User: The site on this GIY-YIG domain-containing protein from Actinomycetes poses an awkward chemical problem. It is crowded with arginines, whose charge wants an answer, yet between them lie a small patch of alanine and tyrosine and a few acidic residues that would repel a binder covered in negative charge. I have a 63-residue minibinder as a starting point.
Target sequence, which may be one domain of the protein: MDEARYDVLAAALPVPLLEHRAVCVPLTECTGDDTKVVYVAVTTGGYACYVGQARRGADARGAASRRIGAHRYEPSKAAEWAGYWVLPLPGATRKEVVDDCERTVAAILGVPLRNRRWRSAQRRLYHT
Starting binder sequence: SLKEKLEKLKEKYPDDIEDTGEMFLEIVAKEGYFSDDIEDFVNDNIDTLDGVDEAIEIVLKQQ

This is the structural model for those sequences.
Amino acid sequence: MDEARYDVLAAALPVPLLEHRAVCVPLTECTGDDTKVVYVAVTTGGYACYVGQARRGADARGAASRRIGAHRYEPSKAAEWAGYWVLPLPGATRKEVVDDCERTVAAILGVPLRNRRWRSAQRRLYHT
Amino acid sequence: SLKEKLEKLKEKYPDDIEDTGEMFLEIVAKEGYFSDDIEDFVNDNIDTLDGVDEAIEIVLKQQ
């Protein structure tokens, strides 16, 4: 992950991103006040290792940092993850569109799809 | 207890559910039961009471 790759991701999404910075946020830091995001966790070498989403109500803040905070309770992630990148989505973005954004980012980066429904559908395509 | 904390989230349904997924995941993470499987399940299913019930069951089976 770097700024150029972030810009490719941002351009590929079906919605315009909110005000954003193409930067890697240290794993322990909070950033932004975004209510809906796609995030990309990276290792110390800067390799994308996890793509996820987070959604909060209109008054919620720091959706990415809040979700990353939950991941950090897992010791392997706390030891191996160095930081994360945030793709802030408009607050009105529907759940289905957030899901599509997550899938798109994972596909572009080559990160395995982790949602079991998406993995099952992908398997069906490969087995037909 | 973990069960009591998670069951309390059901009081937010149907009207105040926008952040219940994050609240669920924070509770389970602090108790040591966070996983990619429960994260995916919550992302997909937390919008309904039936989804909450199933998510709670998944977590409690890990105890």
How does the starting binder meet this surface?

Advisor: Mostly with acids on two helices. On helix 2, the binder's Glu22 and Glu26 form salt bridges with the target's Arg67 and Arg66, while Ala29 packs against Ala70 and Tyr73. On helix 3, Glu39 hydrogen-bonds to Tyr39, Tyr50 and His71 and pairs with Arg67 and Arg114. Phe34, in the loop between these helices, covers Ala70 and His71. Both the structures and the binding changes discussed here are a computational model's predictions, not observations.

User: Take D19A/S35R/D37E first. In the binder, Asp19 grazes the target's Gly57 and Arg66, Ser35 brushes Glu74, and Asp37 has a salt bridge with Arg116. Does this step leave the predicted affinity intact?

Advisor: No, predicted affinity drops sharply, so the start remains the running best. Ala19 only brushes Arg56, Arg35 finds no lasting partner, and Glu37 touches Asn115 lightly instead of pairing with Arg116. The lost charge pairing may contribute, but the three mutations can't be separated.

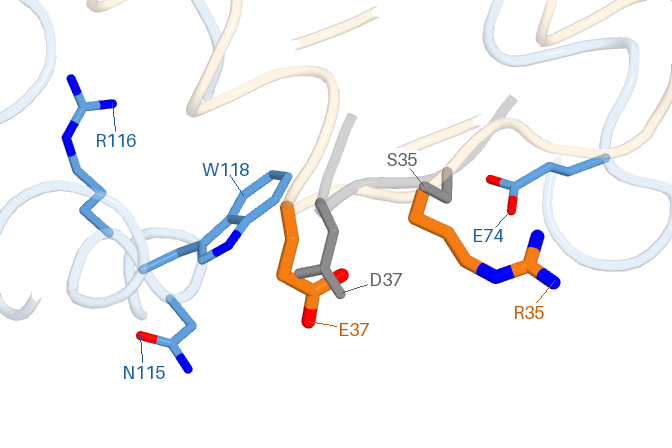
Close-up of D37E and S35R, with the old side chains gray, the new ones orange, and target residues including Glu74, Asn115 and Arg116 blue. Throughout, dashed lines are the polar contacts of just the one model drawn; the text counts only contacts that most of the models share.

User: Now A29Q/S35E/D36N. Ala29 packs on the target's Ala70 and Tyr73, and Ser35 sits by Glu74. Asp36, at the start of helix 3, hydrogen-bonds to Tyr50 and pairs with Lys77, though Glu74 is close. Does this hurt the predicted binding?

Advisor: Yes, it is predicted to hurt binding badly, and the start stays the running best. The model finds no reliable placement for this variant, so there are no new contacts to read. One plausible factor is that D36N removes the charge that pairs with Lys77.

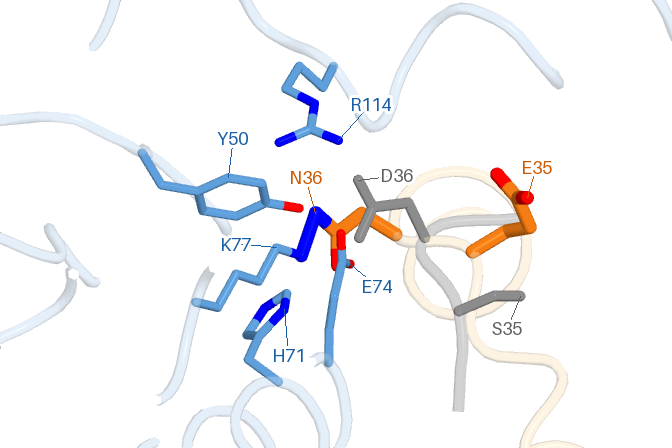
Close-up of D36N and S35E near the target's Tyr50, Glu74 and Lys77.

User: What about E26V/F34K/D37G? Glu26 pairs with the target's Arg66, Phe34 packs on Ala70, His71 and Glu74, and Asp37 pairs with Arg116. Is predicted binding impaired?

Advisor: Yes, severely, by the model's estimate; the running best is unchanged. Again the binder can't be placed with confidence. Two acids that faced arginines are gone and an aromatic ring has become a charged chain, which plausibly weakens both kinds of contact, though no single mutation can be blamed.

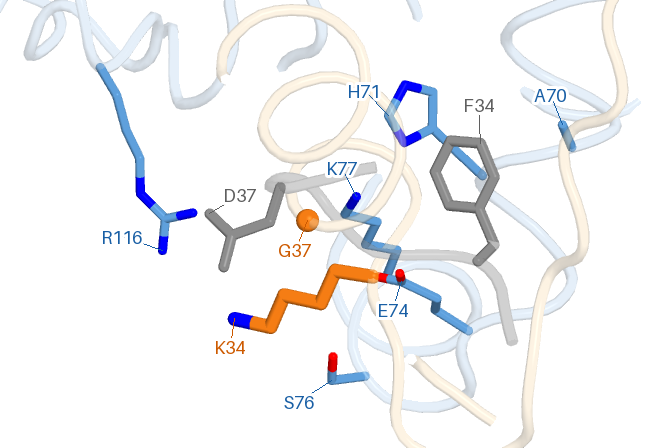
Close-up of F34K and D37G, with the variant laid onto the earlier design's pose near the target's Ala70, His71, Glu74 and Arg116.

User: Next, D19E/E22K/D47N. Asp19 grazes the target's Gly57 and Arg66, Glu22 packs on Arg66 and pairs with Arg67, and Asp47, in the loop after helix 3, pairs with Arg55. Is predicted binding worse or better?

Advisor: Much worse, according to the model, so the start is kept. No dependable pose emerges. E22K puts a positive charge where the binder had faced two arginines, so repulsion is a reasonable suspicion, but the other two mutations came with it.

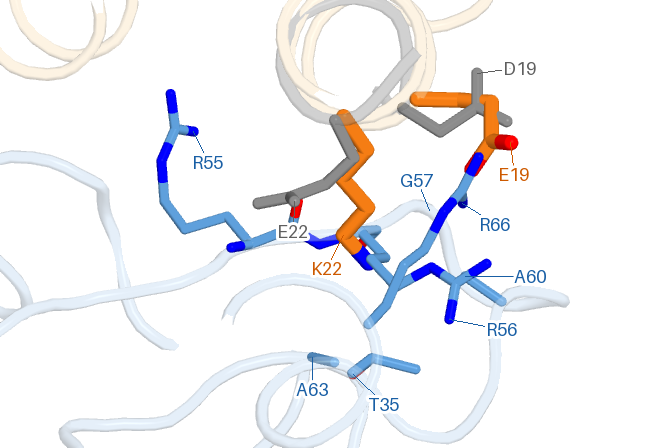
Close-up of E22K and D19E, with the variant laid onto the earlier design's pose near the target's Arg55, Arg56 and Arg66.

User: Then V28I/D36E/N43D. Val28 has no steady target contact. Asp36 has the Tyr50 and Lys77 contacts described earlier, and Asn43, on helix 3, packs on the target's Gln53 and hydrogen-bonds to Arg67. Does this variant gain or lose predicted affinity?

Advisor: It gains predicted affinity, and it becomes the running best. Asp43 now forms salt bridges with Arg67, Arg114 and Arg116, and its backbone hydrogen-bonds to Arg55. Glu36 only grazes Tyr50 and Arg114, and Ile28 still touches nothing steadily. Elsewhere, Asp16 gains a salt bridge with Arg56, while Asp37 loses Arg116 and Asp44 loses Arg117. A new negative charge among arginines is the likeliest help, though the step doesn't isolate N43D.

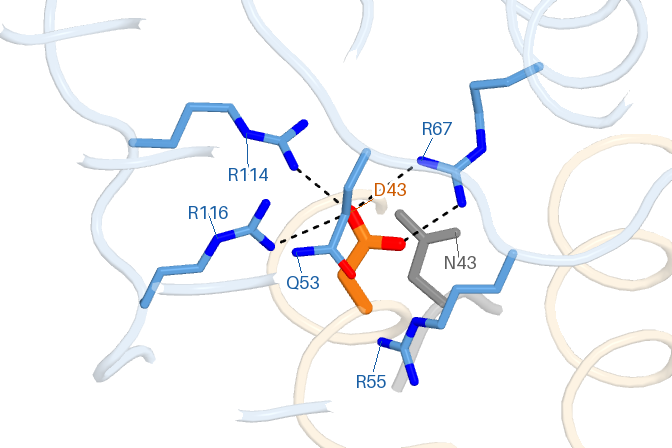
Close-up of N43D among the target's Gln53, Arg55, Arg67, Arg114 and Arg116.

User: From that new running best, consider D16N/A29G/I58F. Asp16, in the loop before helix 2, pairs with the target's Arg56, Ala29 packs on Ala70 and Tyr73, and Ile58, on helix 4, has no steady target contact. Does this leave the predicted affinity intact?

Advisor: No, predicted affinity drops, and the running best stands. Asn16 merely brushes Gly57, Gly29 barely reaches Ala70 and Tyr73, and Phe58 remains out of contact. Asp19 and Asp47 pick up salt bridges with Arg56 and Arg55, evidently without making up the difference. The lost charge at 16 and the smaller side chain at 29 both fit the decline.

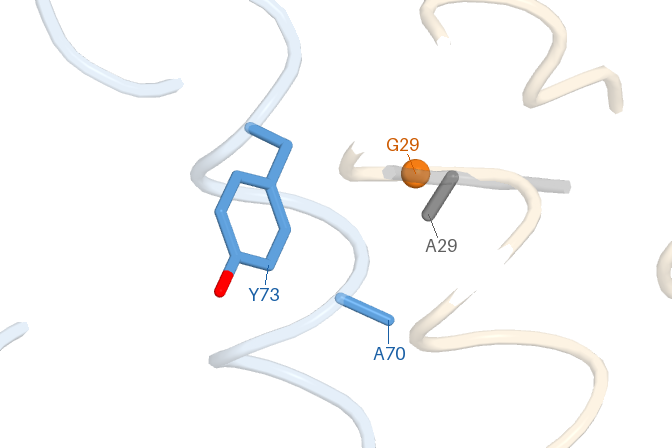
Close-up of A29G beside the target's Ala70 and Tyr73.

User: Does D16F/D19Q hurt the predicted binding? Asp16 pairs with the target's Arg56, and Asp19 now packs on Arg56 and pairs with Arg66.

Advisor: Yes, the model predicts a large loss, so nothing is carried forward. Neither Phe16 nor Gln19 holds a steady contact, and the whole binder shifts on the target. Asp37 and Asp44 recover salt bridges with Arg116 and Arg117, but Glu18 loses its packing on Arg55 and Arg56. Removing two negative charges beside arginines probably matters.

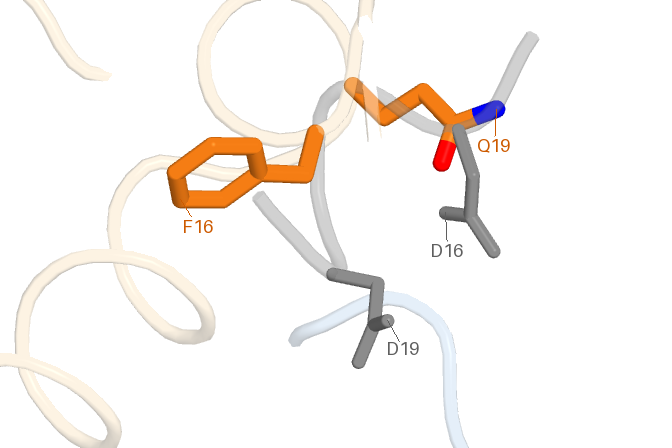
Close-up of D19Q and D16F, with the old binder laid onto the new pose and no target residue close enough to be drawn.

User: Now E39L/N45S. Glu39, on helix 3, hydrogen-bonds to the target's Tyr39, Tyr50 and His71 and pairs with Arg67 and Arg114. Asn45 has no steady target contact. Is predicted binding impaired?

Advisor: Yes, heavily impaired in the prediction, and the running best stays. The model commits to no pose. Leucine can neither hydrogen-bond through its side chain nor pair with arginine, so E39L is the natural suspect, although N45S was changed too.

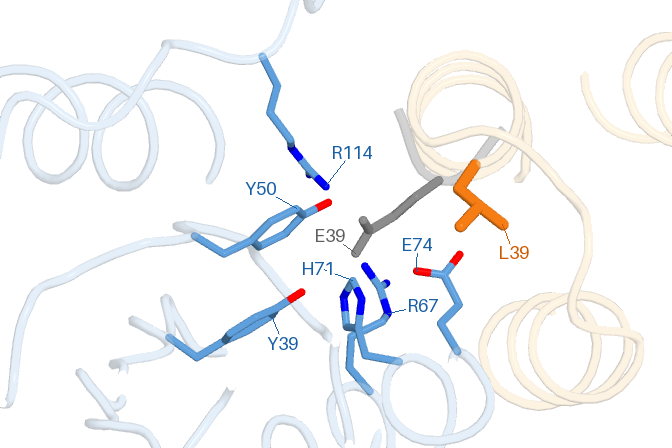
Close-up of E39L, with the variant laid onto the earlier design's pose near the target's Tyr39, Tyr50, Arg67, His71 and Arg114.

User: How about D44E/I58D? Asp44, on helix 3, pairs with the target's Lys95 and Arg116 but lies near Asp99, and Ile58 makes no steady contact. Is predicted binding worse or better?

Advisor: Worse, by prediction, so the mutations are dropped. Glu44 keeps Lys95 and adds a backbone hydrogen bond to it, but loses Arg116 and remains near Asp99. Asp40 and Asp43 also lose their salt bridges with Arg116. That shared loss of charge pairing may explain the result; Asp58 still touches nothing on the target.

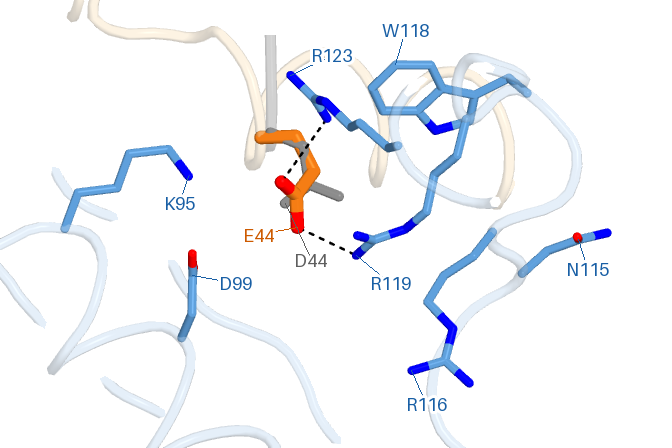
Close-up of D44E near the target's Lys95, Asp99 and Arg116.

User: And F34L/D44T? Phe34 packs on the target's Ala70, His71 and Glu74, and Asp44 has the contacts just described. Does the variant gain or lose predicted affinity?

Advisor: Neither; predicted affinity is essentially unchanged, and the running best is retained. Leu34 still covers Ala70 and His71. Thr44 forms a backbone hydrogen bond to Lys95 but gives up both salt bridges, and Asp43 loses Arg116. The contacts don't show why those losses cost so little.

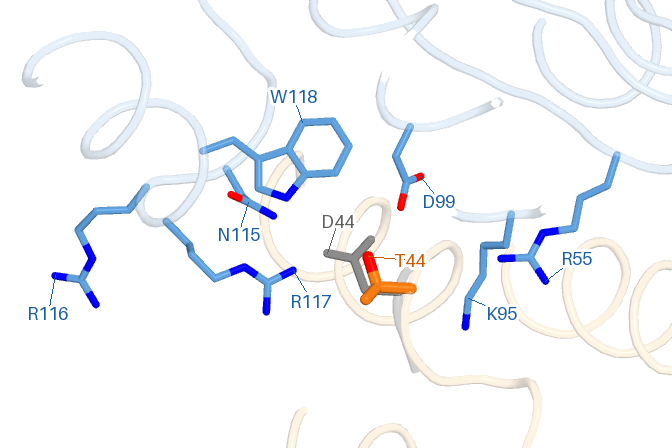
Close-up of D44T near the target's Lys95, Asp99, Arg116 and Arg117.

User: Turn to L25R/I38F. Leu25, on helix 2, packs on the target's Arg67, while Ile38, on helix 3, has no steady target contact. Does this leave the predicted affinity intact?

Advisor: No, predicted affinity falls steeply, and the running best is untouched. No trustworthy pose results. Arg25 would bring a positive charge towards Arg67, which makes repulsion a fair inference, but I38F could also contribute.

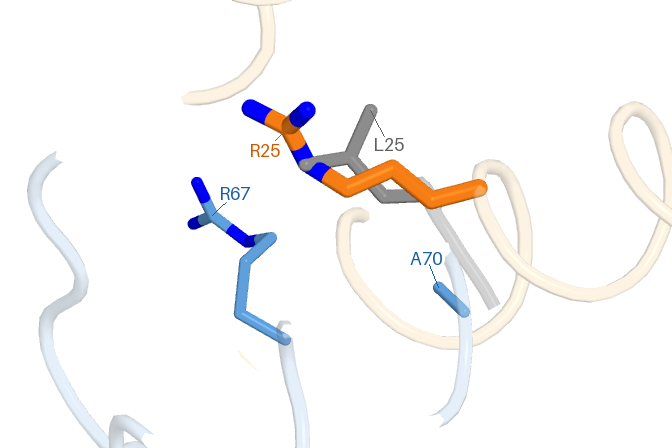
Close-up of L25R near the target's Arg67 and Ala70.

User: Does M23L/A29I/F34N hurt the predicted binding? Met23 grazes the target's Arg66, Ala29 packs on Ala70 and Tyr73, and Phe34 packs on Ala70, His71 and Glu74.

Advisor: Yes, the predicted harm is large, so the running best holds. The model offers no firm placement. Ile29 is bulkier than the alanine it replaces, and Asn34 swaps an aromatic ring for a small polar group; either could disturb the packing around Ala70, but the step can't say which.

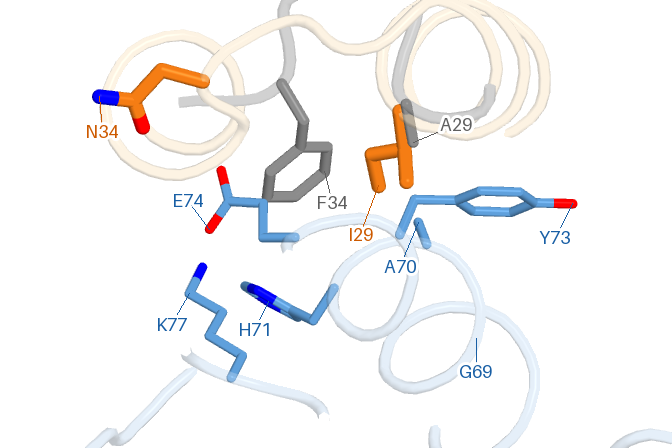
Close-up of F34N and A29I, with the variant laid onto the earlier design's pose near the target's Ala70, His71, Tyr73 and Glu74.

User: Consider K30E/E54K/I58V. Lys30, on helix 2, packs on the target's Tyr73. Glu54 and Ile58, both on helix 4, make no steady target contact. Is predicted binding impaired?

Advisor: Yes, the model has it impaired, and the running best remains. Glu30 still packs on Tyr73, and positions 54 and 58 still touch nothing. The losses are elsewhere: Asp16 no longer pairs with Arg56, Asp19 stops packing there, and Glu22 loses a hydrogen bond to the backbone of Arg55. The contacts don't reveal which mutation causes this.

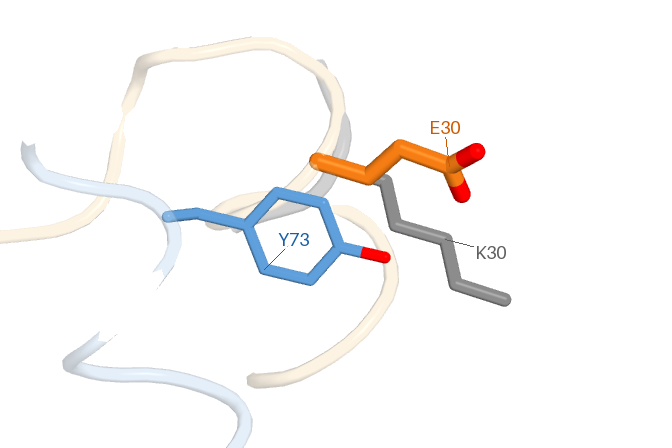
Close-up of K30E beside the target's Tyr73.

User: Here is S35E/D44E. Ser35 lightly touches the target's Glu74, and Asp44 pairs with Lys95 and Arg116 near Asp99. Is predicted binding worse or better?

Advisor: Far worse, the model predicts, and neither mutation is kept. It can't settle on a pose. D44E also featured in a smaller predicted loss, alongside I58D. Here S35E sets a negative charge near Glu74, so repulsion may add to the damage, but that remains an inference.

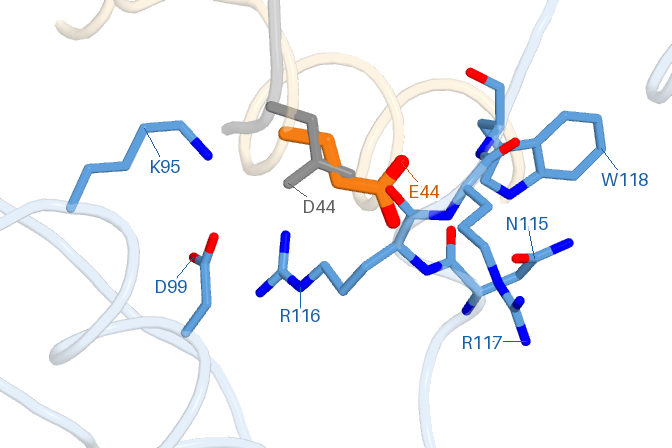
Close-up of D44E, with the variant laid onto the earlier design's pose near the target's Lys95, Asp99 and Arg116.

User: Now F34L/F41N. Phe34 packs on the target's Ala70, His71 and Glu74, and Phe41, on helix 3, has no steady target contact. Does the variant gain or lose predicted affinity?

Advisor: It loses a great deal of predicted affinity, so the running best stays. No reliable pose appears. F34L came through evenly when paired with D44T, which points suspicion at F41N. Replacing a large hydrophobic ring with a polar side chain may unsettle the binder itself, but no variant tests F41N alone.

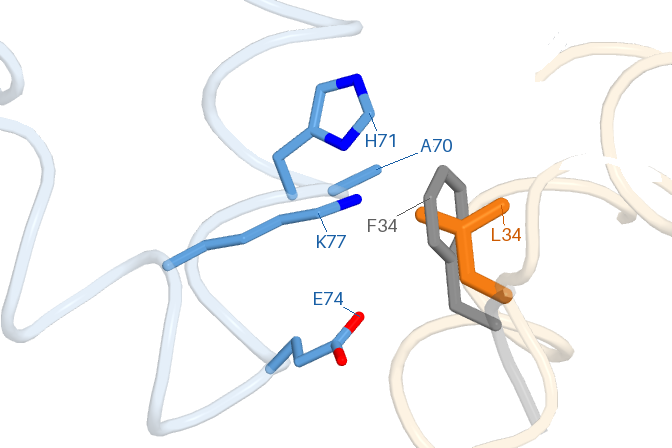
Close-up of F34L near the target's Ala70, His71 and Glu74.

User: What of E36V/F41L/E54Q? Glu36 grazes the target's Tyr50 and Arg114, and neither Phe41 nor Glu54 has a steady target contact. Does this leave the predicted affinity intact?

Advisor: No, predicted affinity drops strongly, and the running best is kept. Val36 actually packs on Arg114, while Leu41 and Gln54 remain out of contact. Across the interface, Asp16 loses its salt bridge with Arg56, and Glu22 its hydrogen bond to the backbone of Arg55. Valine's packing can't replace glutamate's charge, which may be part of the cause.

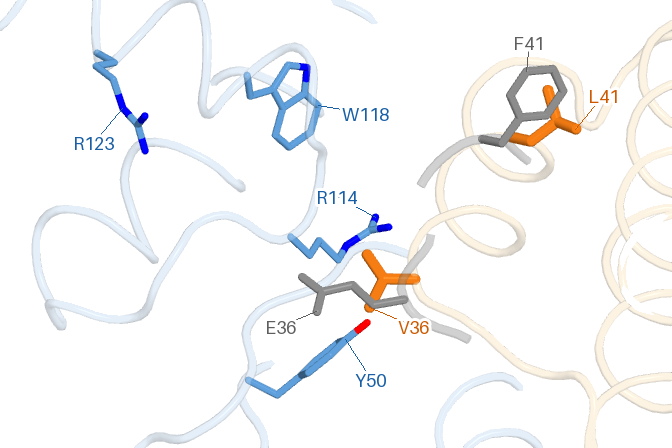
Close-up of E36V and F41L, with target residues including Tyr50 and Arg114.

User: Does E22V/D43E hurt the predicted binding? Glu22 packs on the target's Arg66, pairs with Arg67 and hydrogen-bonds to the backbone of Arg55. Asp43 pairs with Arg67, Arg114 and Arg116.

Advisor: Yes, very much so in the prediction, and the running best survives. The model gives no confident arrangement to inspect. E22V removes a charge that faced arginine, a likely contributor; D43E keeps the charge but lengthens the side chain, and its own effect is unknown.

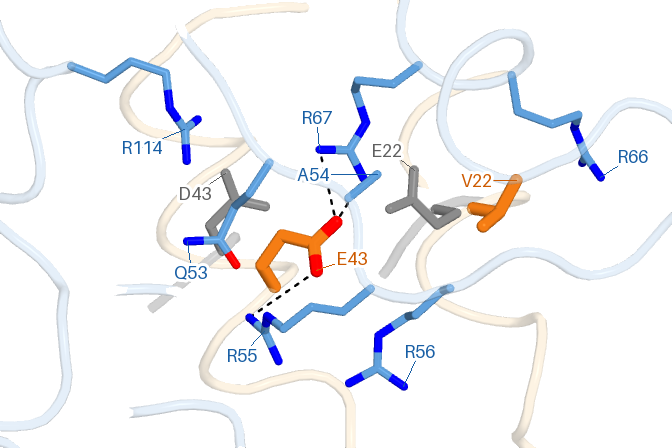
Close-up of D43E and E22V near the target's Gln53, Arg55, Arg66, Arg67 and Arg114.

User: Next comes I17P/M23E. Ile17, on helix 2, has no steady target contact, and Met23, on the same helix, grazes the target's Arg66. Is predicted binding impaired?

Advisor: Not at all; it is predicted to improve, and this variant becomes the running best. Pro17 still touches nothing, and Glu23 only grazes Arg66. Asp19 moves its salt bridge from Arg66 to Arg56, Glu22 packs on Ala54 instead of Arg66, and Glu36 hydrogen-bonds to the backbone of Arg116. Asp40 loses its pairing with Arg116. Extra negative charge near Arg66 may help, but I17P can't be ruled out as the source.

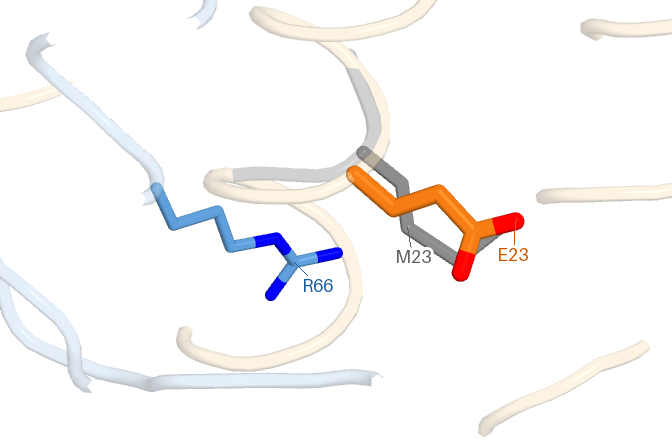
Close-up of M23E beside the target's Arg66.

User: Starting from that one, try D16E/E26W. Asp16 pairs with the target's Arg56, and Glu26 pairs with Arg61 and Arg66. Is predicted binding worse or better?

Advisor: Much worse, on the model's reckoning, so the running best stands. Trp26 packs broadly on Arg66, Gly69, Ala70 and Tyr73, but its salt bridges are gone. Glu16 only brushes Gly57, and Glu18 loses its pairing with Arg56. Glu23 does gain a salt bridge with Arg66. Added aromatic packing apparently doesn't repay the lost charge pairing.

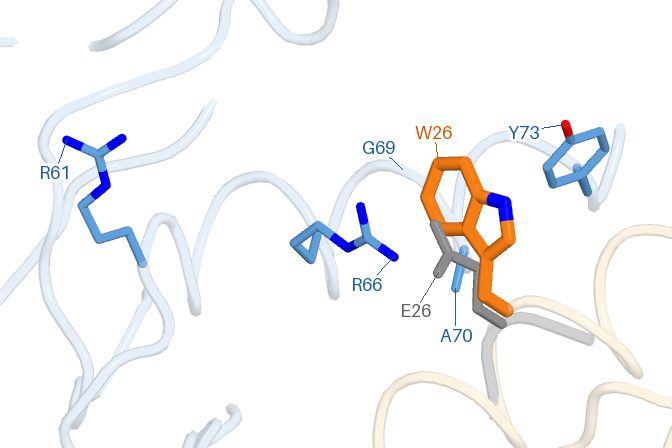
Close-up of E26W near the target's Arg61, Arg66, Gly69, Ala70 and Tyr73.

User: Which design finishes as the overall best?

Advisor: The one carrying V28I/D36E/N43D and I17P/M23E, predicted to bind far better than the start.
Final binder sequence: SLKEKLEKLKEKYPDDPEDTGEEFLEIIAKEGYFSEDIEDFVDDNIDTLDGVDEAIEIVLKQQ

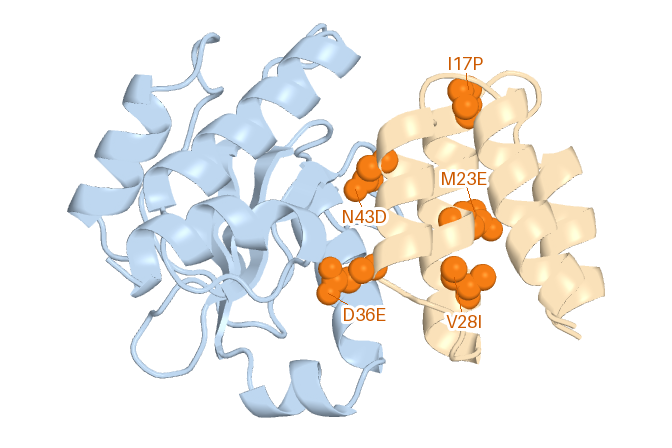
The whole final complex, with the target pale blue, the binder pale orange, and the side chains that differ from the start shown as orange spheres.

User: So what does this target want from a binder?

Advisor: The predictions favor acids spread along helices 2 and 3, each placed to meet a basic residue. In the final model, Asp16, Glu18 and Asp19 hold Arg56, Glu22 and Glu39 hold Arg67, and Glu26 holds Arg61 and Arg66. Asp37 takes Arg116, Asp43 takes Arg67, and Asp40 and Asp44 take Arg117. Charge alone may not suffice: D16E, D19E and D37E all sat in steps with large predicted losses, though never alone. Position 44 looks more forgiving, since D44T came through evenly beside F34L.

Between the acids, the Ala70 and Tyr73 patch favors a small side chain at 29, where glycine, glutamine and isoleucine all appeared in losing steps. Position 34 favors a hydrophobic one: phenylalanine is kept, leucine has a mixed record, and lysine and asparagine came with heavy losses. Leu25 suits its place against Arg67.

What to avoid, on these predictions, is positive charge facing the arginines, as in E22K and L25R, and trading acids there for neutral side chains, as in E39L or E26W. Residues that never touch the target also deserve care, because steps that changed Phe41 fared badly. Most of these mutations were tested in company, so each lesson is a lead to test singly, not a settled rule.